The site on this nucleoside monophosphate kinase, from an unclassified Pseudonocardia, posed a problem of mixed chemistry: hydrophobic side chains lay among glutamates, across helices and their adjoining loops. A binder had to cover nonpolar surface while accommodating negative charges that are costly to strip of water. All structures and outcomes here were computed rather than measured, with each change judged by its predicted interface.

Target sequence: MSPVNIVLMGPPGSGKGTQAVQLAAALGCEHLSTGALLRAEITAGTPFGEAVAGVVAAGELIPDELVDELVLPRARAAAAAAGYLLDGYPRSLPQAKALLEAEIPPDRVIALDAPAPVLVDRILRRARVEGRADDTPEVIEHRLRVFAESTRPVLDLFAERGLLCTVAATGPPDTVASSILDQLPRKDRLR

Starting binder sequence: MSVIQQLMVLATAAYKKRAREIRESGLSEAEKARRLKILEEQYNSFFYFLKKLYGKELEEAANAQ

A model of the two together, with the target as the first chain:
Amino acid sequence: MSPVNIVLMGPPGSGKGTQAVQLAAALGCEHLSTGALLRAEITAGTPFGEAVAGVVAAGELIPDELVDELVLPRARAAAAAAGYLLDGYPRSLPQAKALLEAEIPPDRVIALDAPAPVLVDRILRRARVEGRADDTPEVIEHRLRVFAESTRPVLDLFAERGLLCTVAATGPPDTVASSILDQLPRKDRLR
Amino acid sequence: MSVIQQLMVLATAAYKKRAREIRESGLSEAEKARRLKILEEQYNSFFYFLKKLYGKELEEAANAQ
């Protein structure tokens, strides 16, 4: 079977994490979550993990090149094996360029999309279940705008290369999963 | 201080702390030596990477002027 390399992108509230797990299982590829990789480094007490935990504790953002070093070697190994599904990477234009330059470009970039009111409602509902009452709809809407503006250059880059597919993240998870799979290369067509 | 410089400082402190813990442990001298070698190799690789990033940061700052 030919491996498939996928980038999954989506705003908070889009259900990206659920879709990443289902899609990686359906495709038989390696799910590479940047958050999970970072957490594993911190838990293992590696030099990377210890330094990054300190930076995050100080309220600083992790530089793009450190995220690249965390993700790209693993993505390269996965691409040489069963393929990758990247979740939470790239998140910036420099990271997206680094991925394309690493000689393991994705076959598809799937961008989950949903109307802002739907995303706000999902985020608020989750916050109430988790006992967090300090997030207002207005704060959440602002976060969604910042996310959209910061990711636009990344989406534009992938669209320019014919890699980007937008999928509606509304409706039941299984319907969204089917829509994503419909956008991927079919294995019987890879010659 | 840039985030990359902060990372260098934090990595140095972490290395020194971990090395001290190994030296002060109840492990045999052979096991201490083995663990210190691994620790040194891991941190040297990371320091080399951070020094490269810092050099790139200085170039970008100079080009922005």

The 65-residue minibinder faced the site with two helices. A script chose the edits and made each candidate from the template, meaning the best design so far. Edits always refer to the binder.

With R18W in helix 1 and L53S in helix 2, the modelled interface deteriorated. R18 had formed a salt bridge with target E50 and a hydrogen bond to the target's G45 backbone, while L53 had rested against target E65. Tryptophan lacks the charge and serine the nonpolar bulk, and the candidate had no reliable docking position.

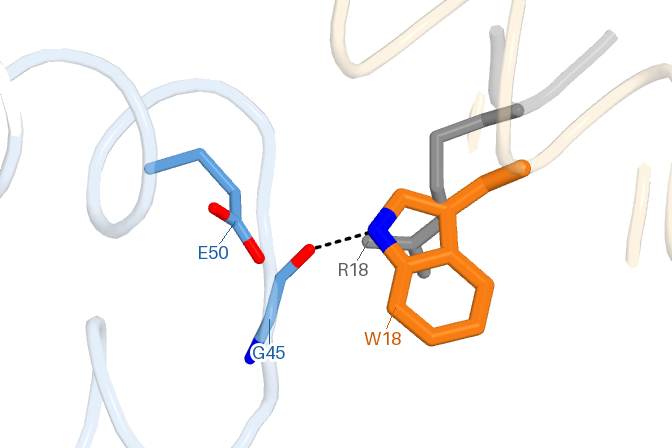
R18W beside target G45 and E50, with the old side chain gray, the new one orange and target residues blue. The close-ups each come from a single predicted structure, whose polar contacts are dashed; only those that persist from model to model count as bonds in the text.

R18K and F49L were predicted to bind far better and became the template. K18 traded arginine's contacts for a hydrogen bond to the target's A44 backbone, and L49, in helix 2, still met target L66 and E69. Binder L10 gained target A51 and binder L50 gained target L66, although binder Y43 lost its hydrogen bond to target E50. The smaller side chains may have let the helices settle more snugly.

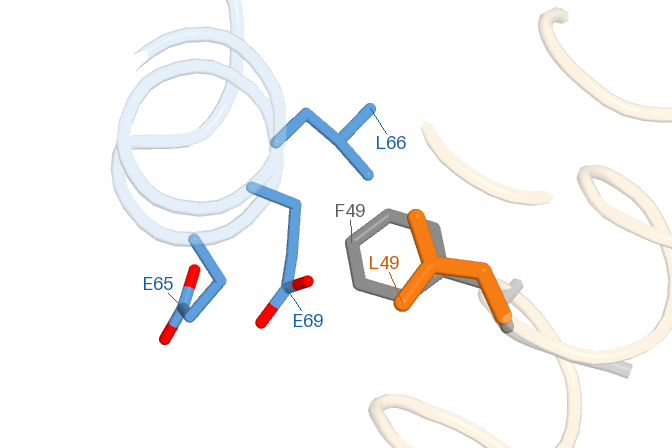
F49L with target E65, L66 and E69.

L53N and Y54H, neighbours in helix 2, made the modelled interface much worse. Both original residues had lain against target E65, with the tyrosine also hydrogen-bonding to it. The replacements offered less nonpolar surface, which may be why no dependable pose emerged.

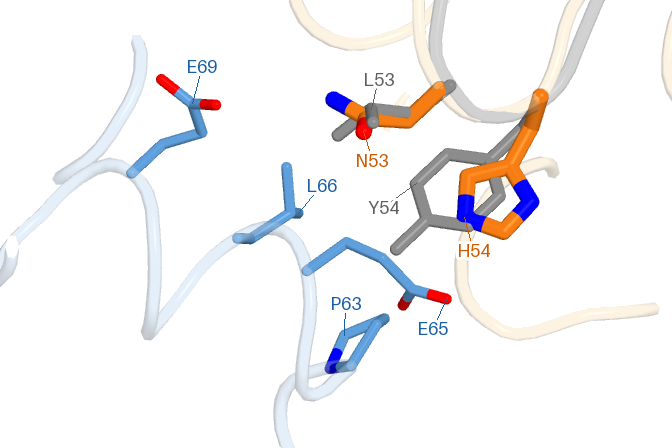
L53N and Y54H near target P63, E65, L66 and E69.

Predicted binding fell sharply with L10M and A14K in helix 1. M10 kept leucine's contacts with target G54 and V55 but lost A51. K14 touched target E50, as alanine had, without forming a salt bridge, so the added charge brought no evident benefit. Binder L49 also left target L66.

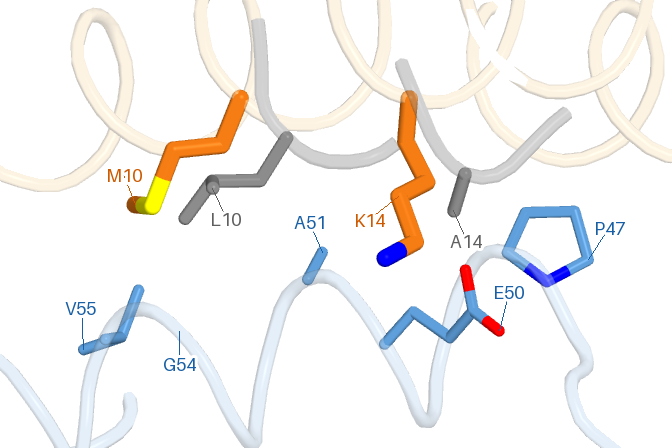
L10M and A14K with target P47, E50, A51, G54 and V55.

The candidate carrying L7E and Y43F was predicted to bind far worse. L7, in helix 1, had nestled among target A51, V52, V55 and P63, and Y43, in helix 2, had covered target P47. The pose became uncertain. Burying a carboxylate in such nonpolar surroundings seemed a likelier cause than removing a hydroxyl.

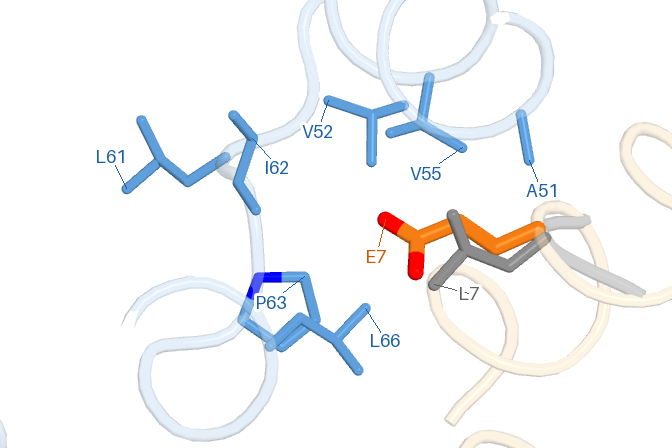
L7E, laid onto the template's pose, among target A51, V52, V55, P63 and L66.

Under L7P and A11L, the modelled interface deteriorated severely. No convincing pose remained to show the new contacts. Proline probably disturbed helix 1 as well as removing leucine from its hydrophobic patch, and L11 may have crowded target P47, which the small alanine had touched.

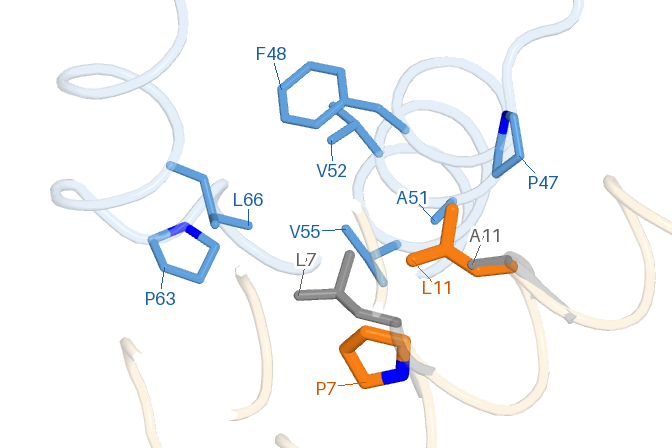
L7P and A11L, laid onto the template's pose, near target P47, A51, V55 and P63.

V3K and F46Y brought a large drop in predicted binding. V3, early in helix 1, had contacted target E60 and P63, while F46, in helix 2, had lain against target F48, A51 and L66. Each edit put a polar group at a nonpolar contact, a possible reason the binder could not be placed with confidence.

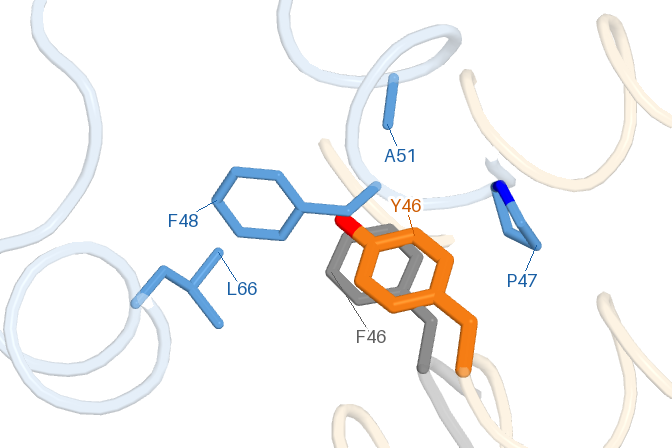
F46Y with target P47, F48, A51 and L66.

The pairing of F46I and L53H was predicted to bind much worse. It too lacked a trustworthy pose. Isoleucine is hydrophobic but may not span target F48, A51 and L66 as the flat ring did, and histidine made the contact at target E65 more polar.

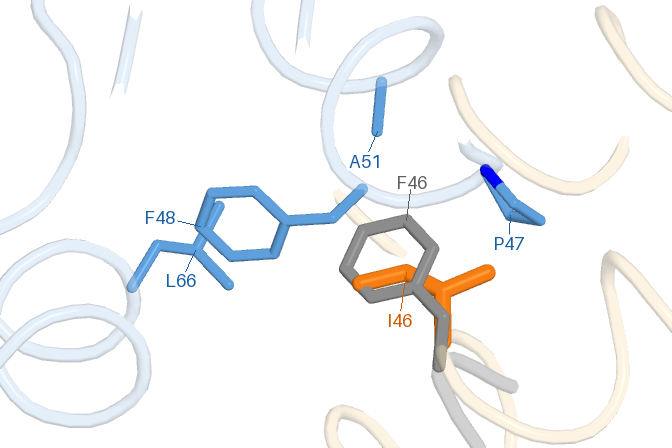
F46I with target P47, F48, A51 and L66.

For I4Q with L53E, the modelled interface deteriorated greatly. I4, in helix 1, had only grazed target P63, whereas E53 put an acid where leucine had met target E65. Charge repulsion could explain why the docking became unreliable.

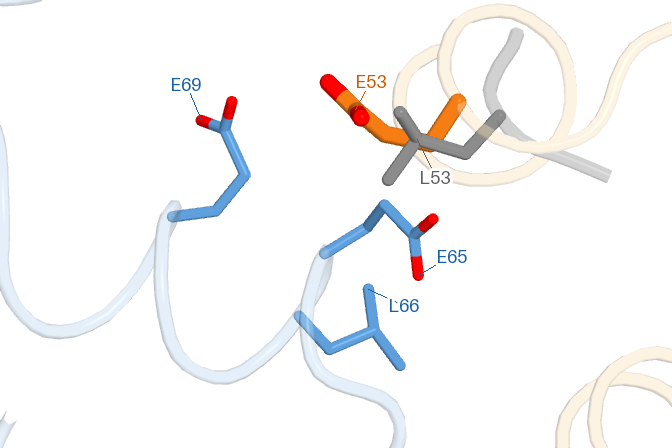
L53E near target E65, L66 and E69.

A14M and K18M left the candidate predicted to bind far worse. Both methionines reached target P47, and M14 kept alanine's contact with target E50, but the hydrogen bond from K18 to the target's A44 backbone disappeared. The binder shifted, its L10 leaving target G54 and its F46 leaving target A51. The new nonpolar contacts apparently came at the expense of the existing fit.

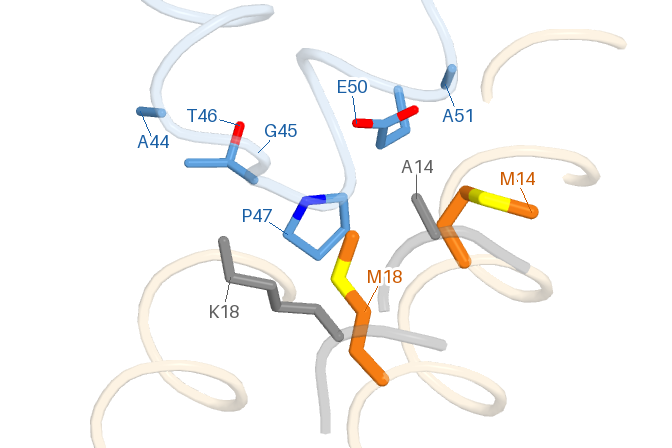
K18M and A14M near target A44, G45, P47 and E50.

With V3Q and K18R, predicted binding worsened substantially. Q3 hydrogen-bonded to the target's L61 backbone and kept P63 but lost valine's contact with E60. R18 exchanged the bond to target A44 for a salt bridge with target E50, and binder L49 lost target L66. Attractive-looking polar contacts did not guarantee a better model.

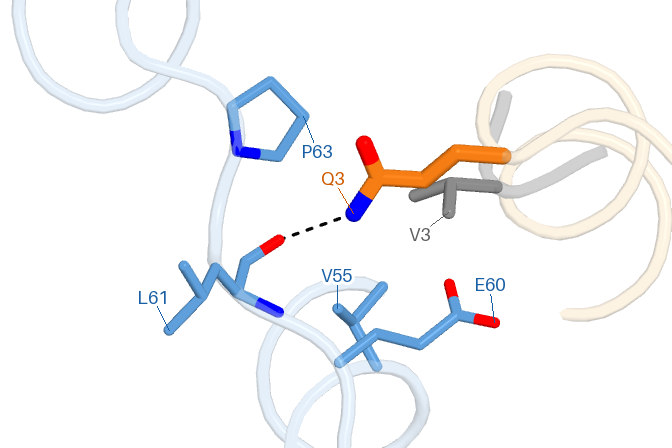
V3Q with target V55, E60, L61 and P63.

Q6L and L50I left the modelled interface essentially unchanged, and the template stayed. In helix 1, Q6 had only brushed target V55, A58 and E60, whereas L6 sat against V55. In helix 2, I50 retained leucine's contact with target L66. Gains may have been offset as binder L10 lost target A51 and binder L49 lost target L66.

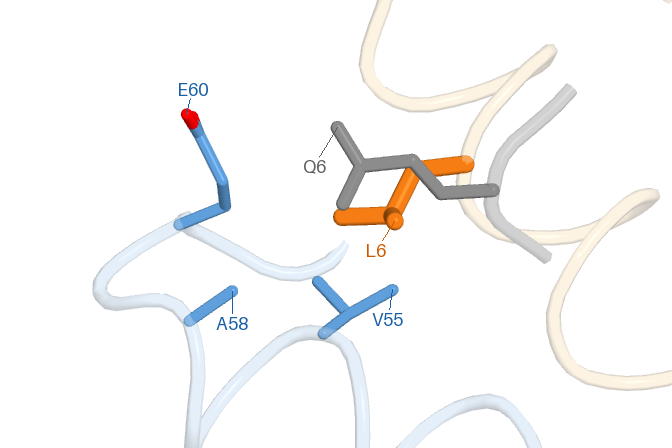
Q6L with target V55, A58 and E60.

A steep decline in predicted binding followed L7V and L39E. The shorter V7 touched target A51 and L66 but gave up V52, V55 and P63. In helix 2, E39 lost leucine's contact with target P47, as did binder Y43. Nonpolar coverage thus thinned in both helices, plausibly explaining the decline.

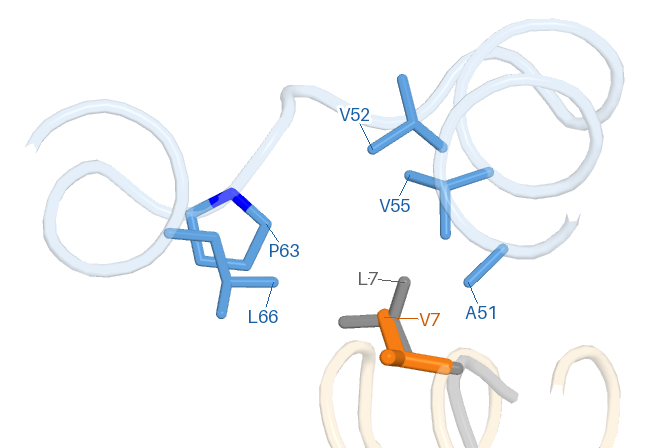
L7V among target A51, V52, V55, P63 and L66.

I4K together with Y54H was predicted to bind far worse. Neither new residue held a stable contact, so the light touch on target P63 and the tyrosine's packing and hydrogen bond with target E65 were gone. Binder L10 also lost target A51. Which loss mattered was unclear.

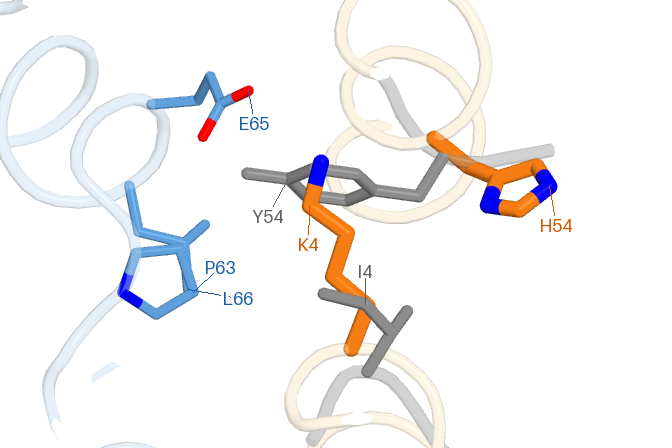
Y54H and I4K near target P63, E65 and L66.

With Q6M and R34K, the modelled interface improved, and both edits entered the template. M6 lay against target V55 and A58, which glutamine had scarcely reached, while position 34 in helix 2 had no lasting target contact before or after. Methionine's long, flexible, nonpolar chain was the likelier contributor, though it was not tested alone.

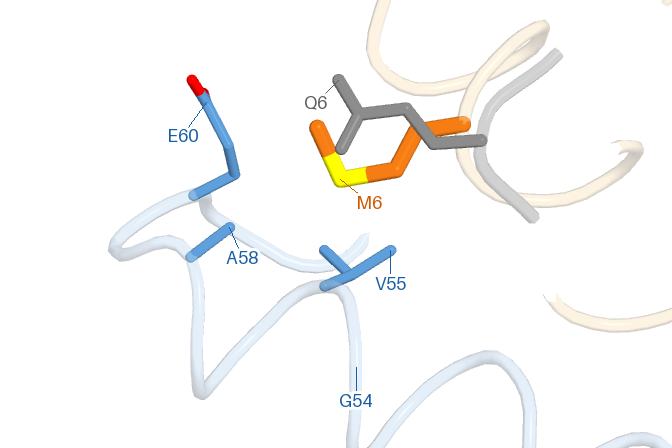
Q6M with target G54, V55, A58 and E60.

E41D and Y54R, both in helix 2, were predicted to bind better and were carried forward. Position 41 remained off the target, and R54 gave up tyrosine's contacts with target E65 without forming stable new ones. Elsewhere, binder L39, Q42 and F46 gained target P47, T46 and L66 respectively, while K18 lost the contacts it then had with target G45 and E50. A resettling of helix 2 or long-range attraction to the acidic surface may have helped, but the edited residues' own contacts did not explain the gain.

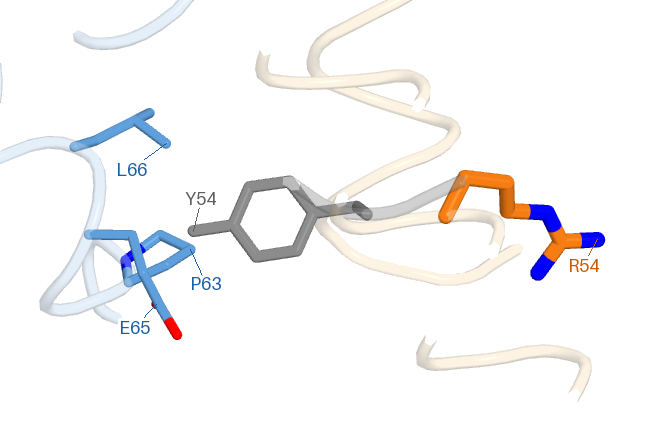
Y54R near target P63, E65 and L66.

L7V and L10F caused the modelled interface to deteriorate. V7 kept target V55 and L66 but lost A51 and P63. The larger F10 added target V55 to leucine's A51 and G54, while binder V3 and M6 both lost V55. Extra bulk at position 10 did not appear to make up for a shorter residue at 7.

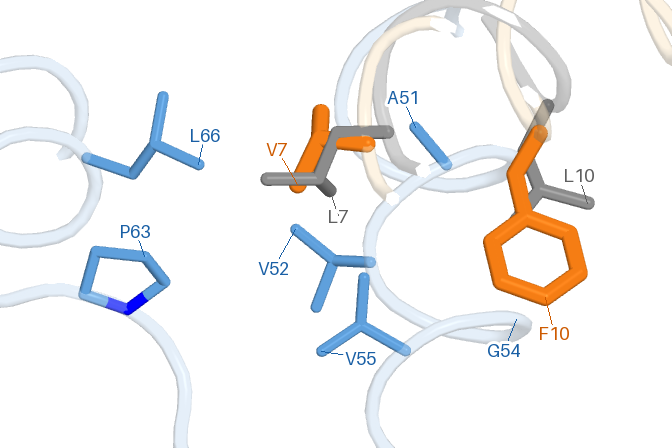
L7V and L10F with target A51, G54, V55, P63 and L66.

The V3I and K16F candidate was predicted to bind much worse. V3 had fitted against target V55, E60 and P63, and K16, also in helix 1, had made no persistent target contact. With no credible pose, the contacts could not explain so large an effect, though crowding at position 3 or an exposed aromatic ring might have contributed.

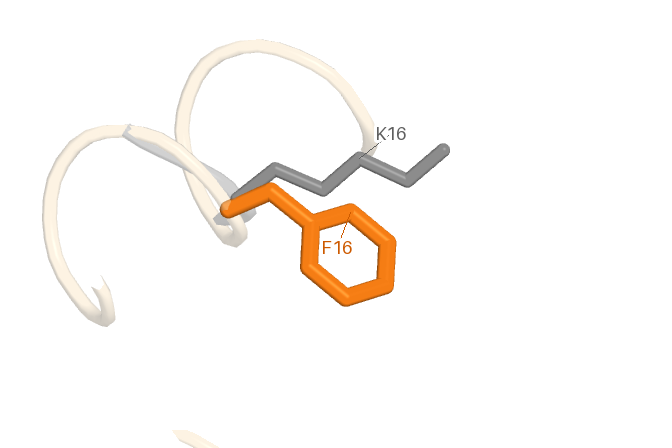
K16F, laid onto the template's pose, with no target residue close enough to be drawn.

The best design carried Q6M, R18K, R34K, E41D, F49L and Y54R. It had a confidently modelled interface and was predicted to bind far better than the start.

Final binder sequence: MSVIQMLMVLATAAYKKKAREIRESGLSEAEKAKRLKILEDQYNSFFYLLKKLRGKELEEAANAQ

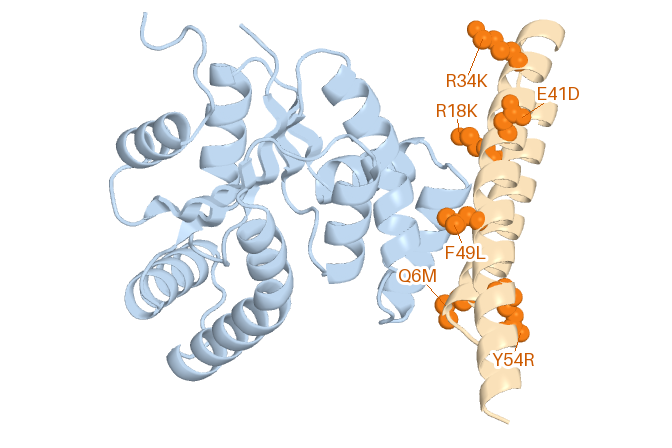
The final complex, with the target pale blue, the binder pale orange and side chains that differ from the start as orange spheres.

For this target, the predictions favored a closely fitted, mostly nonpolar face, although paired edits made each individual preference an inference. In binder helix 1, that meant leucine at 7 against target A51, V55, P63 and L66, flanked by valine at 3, methionine at 6 and leucine at 10, with a small alanine at 14 beside target E50. In helix 2, it meant phenylalanine at 46 across target P47, F48, A51 and L66, with L39 and Y43 covering target P47 and leucines at 49 and 53 against target E69 and E65. Lysine at 18 and arginine at 54 accompanied improvements, yet neither held a stable target contact in the final model.

The predictions argued against a shorter, charged or helix-breaking residue at 7, polar replacements at 3 or 53, any tested substitute for F46, and added bulk at 10 or 14. Despite the target's many glutamates, they favored preserving the nonpolar fit over pursuing individual salt bridges or hydrogen bonds.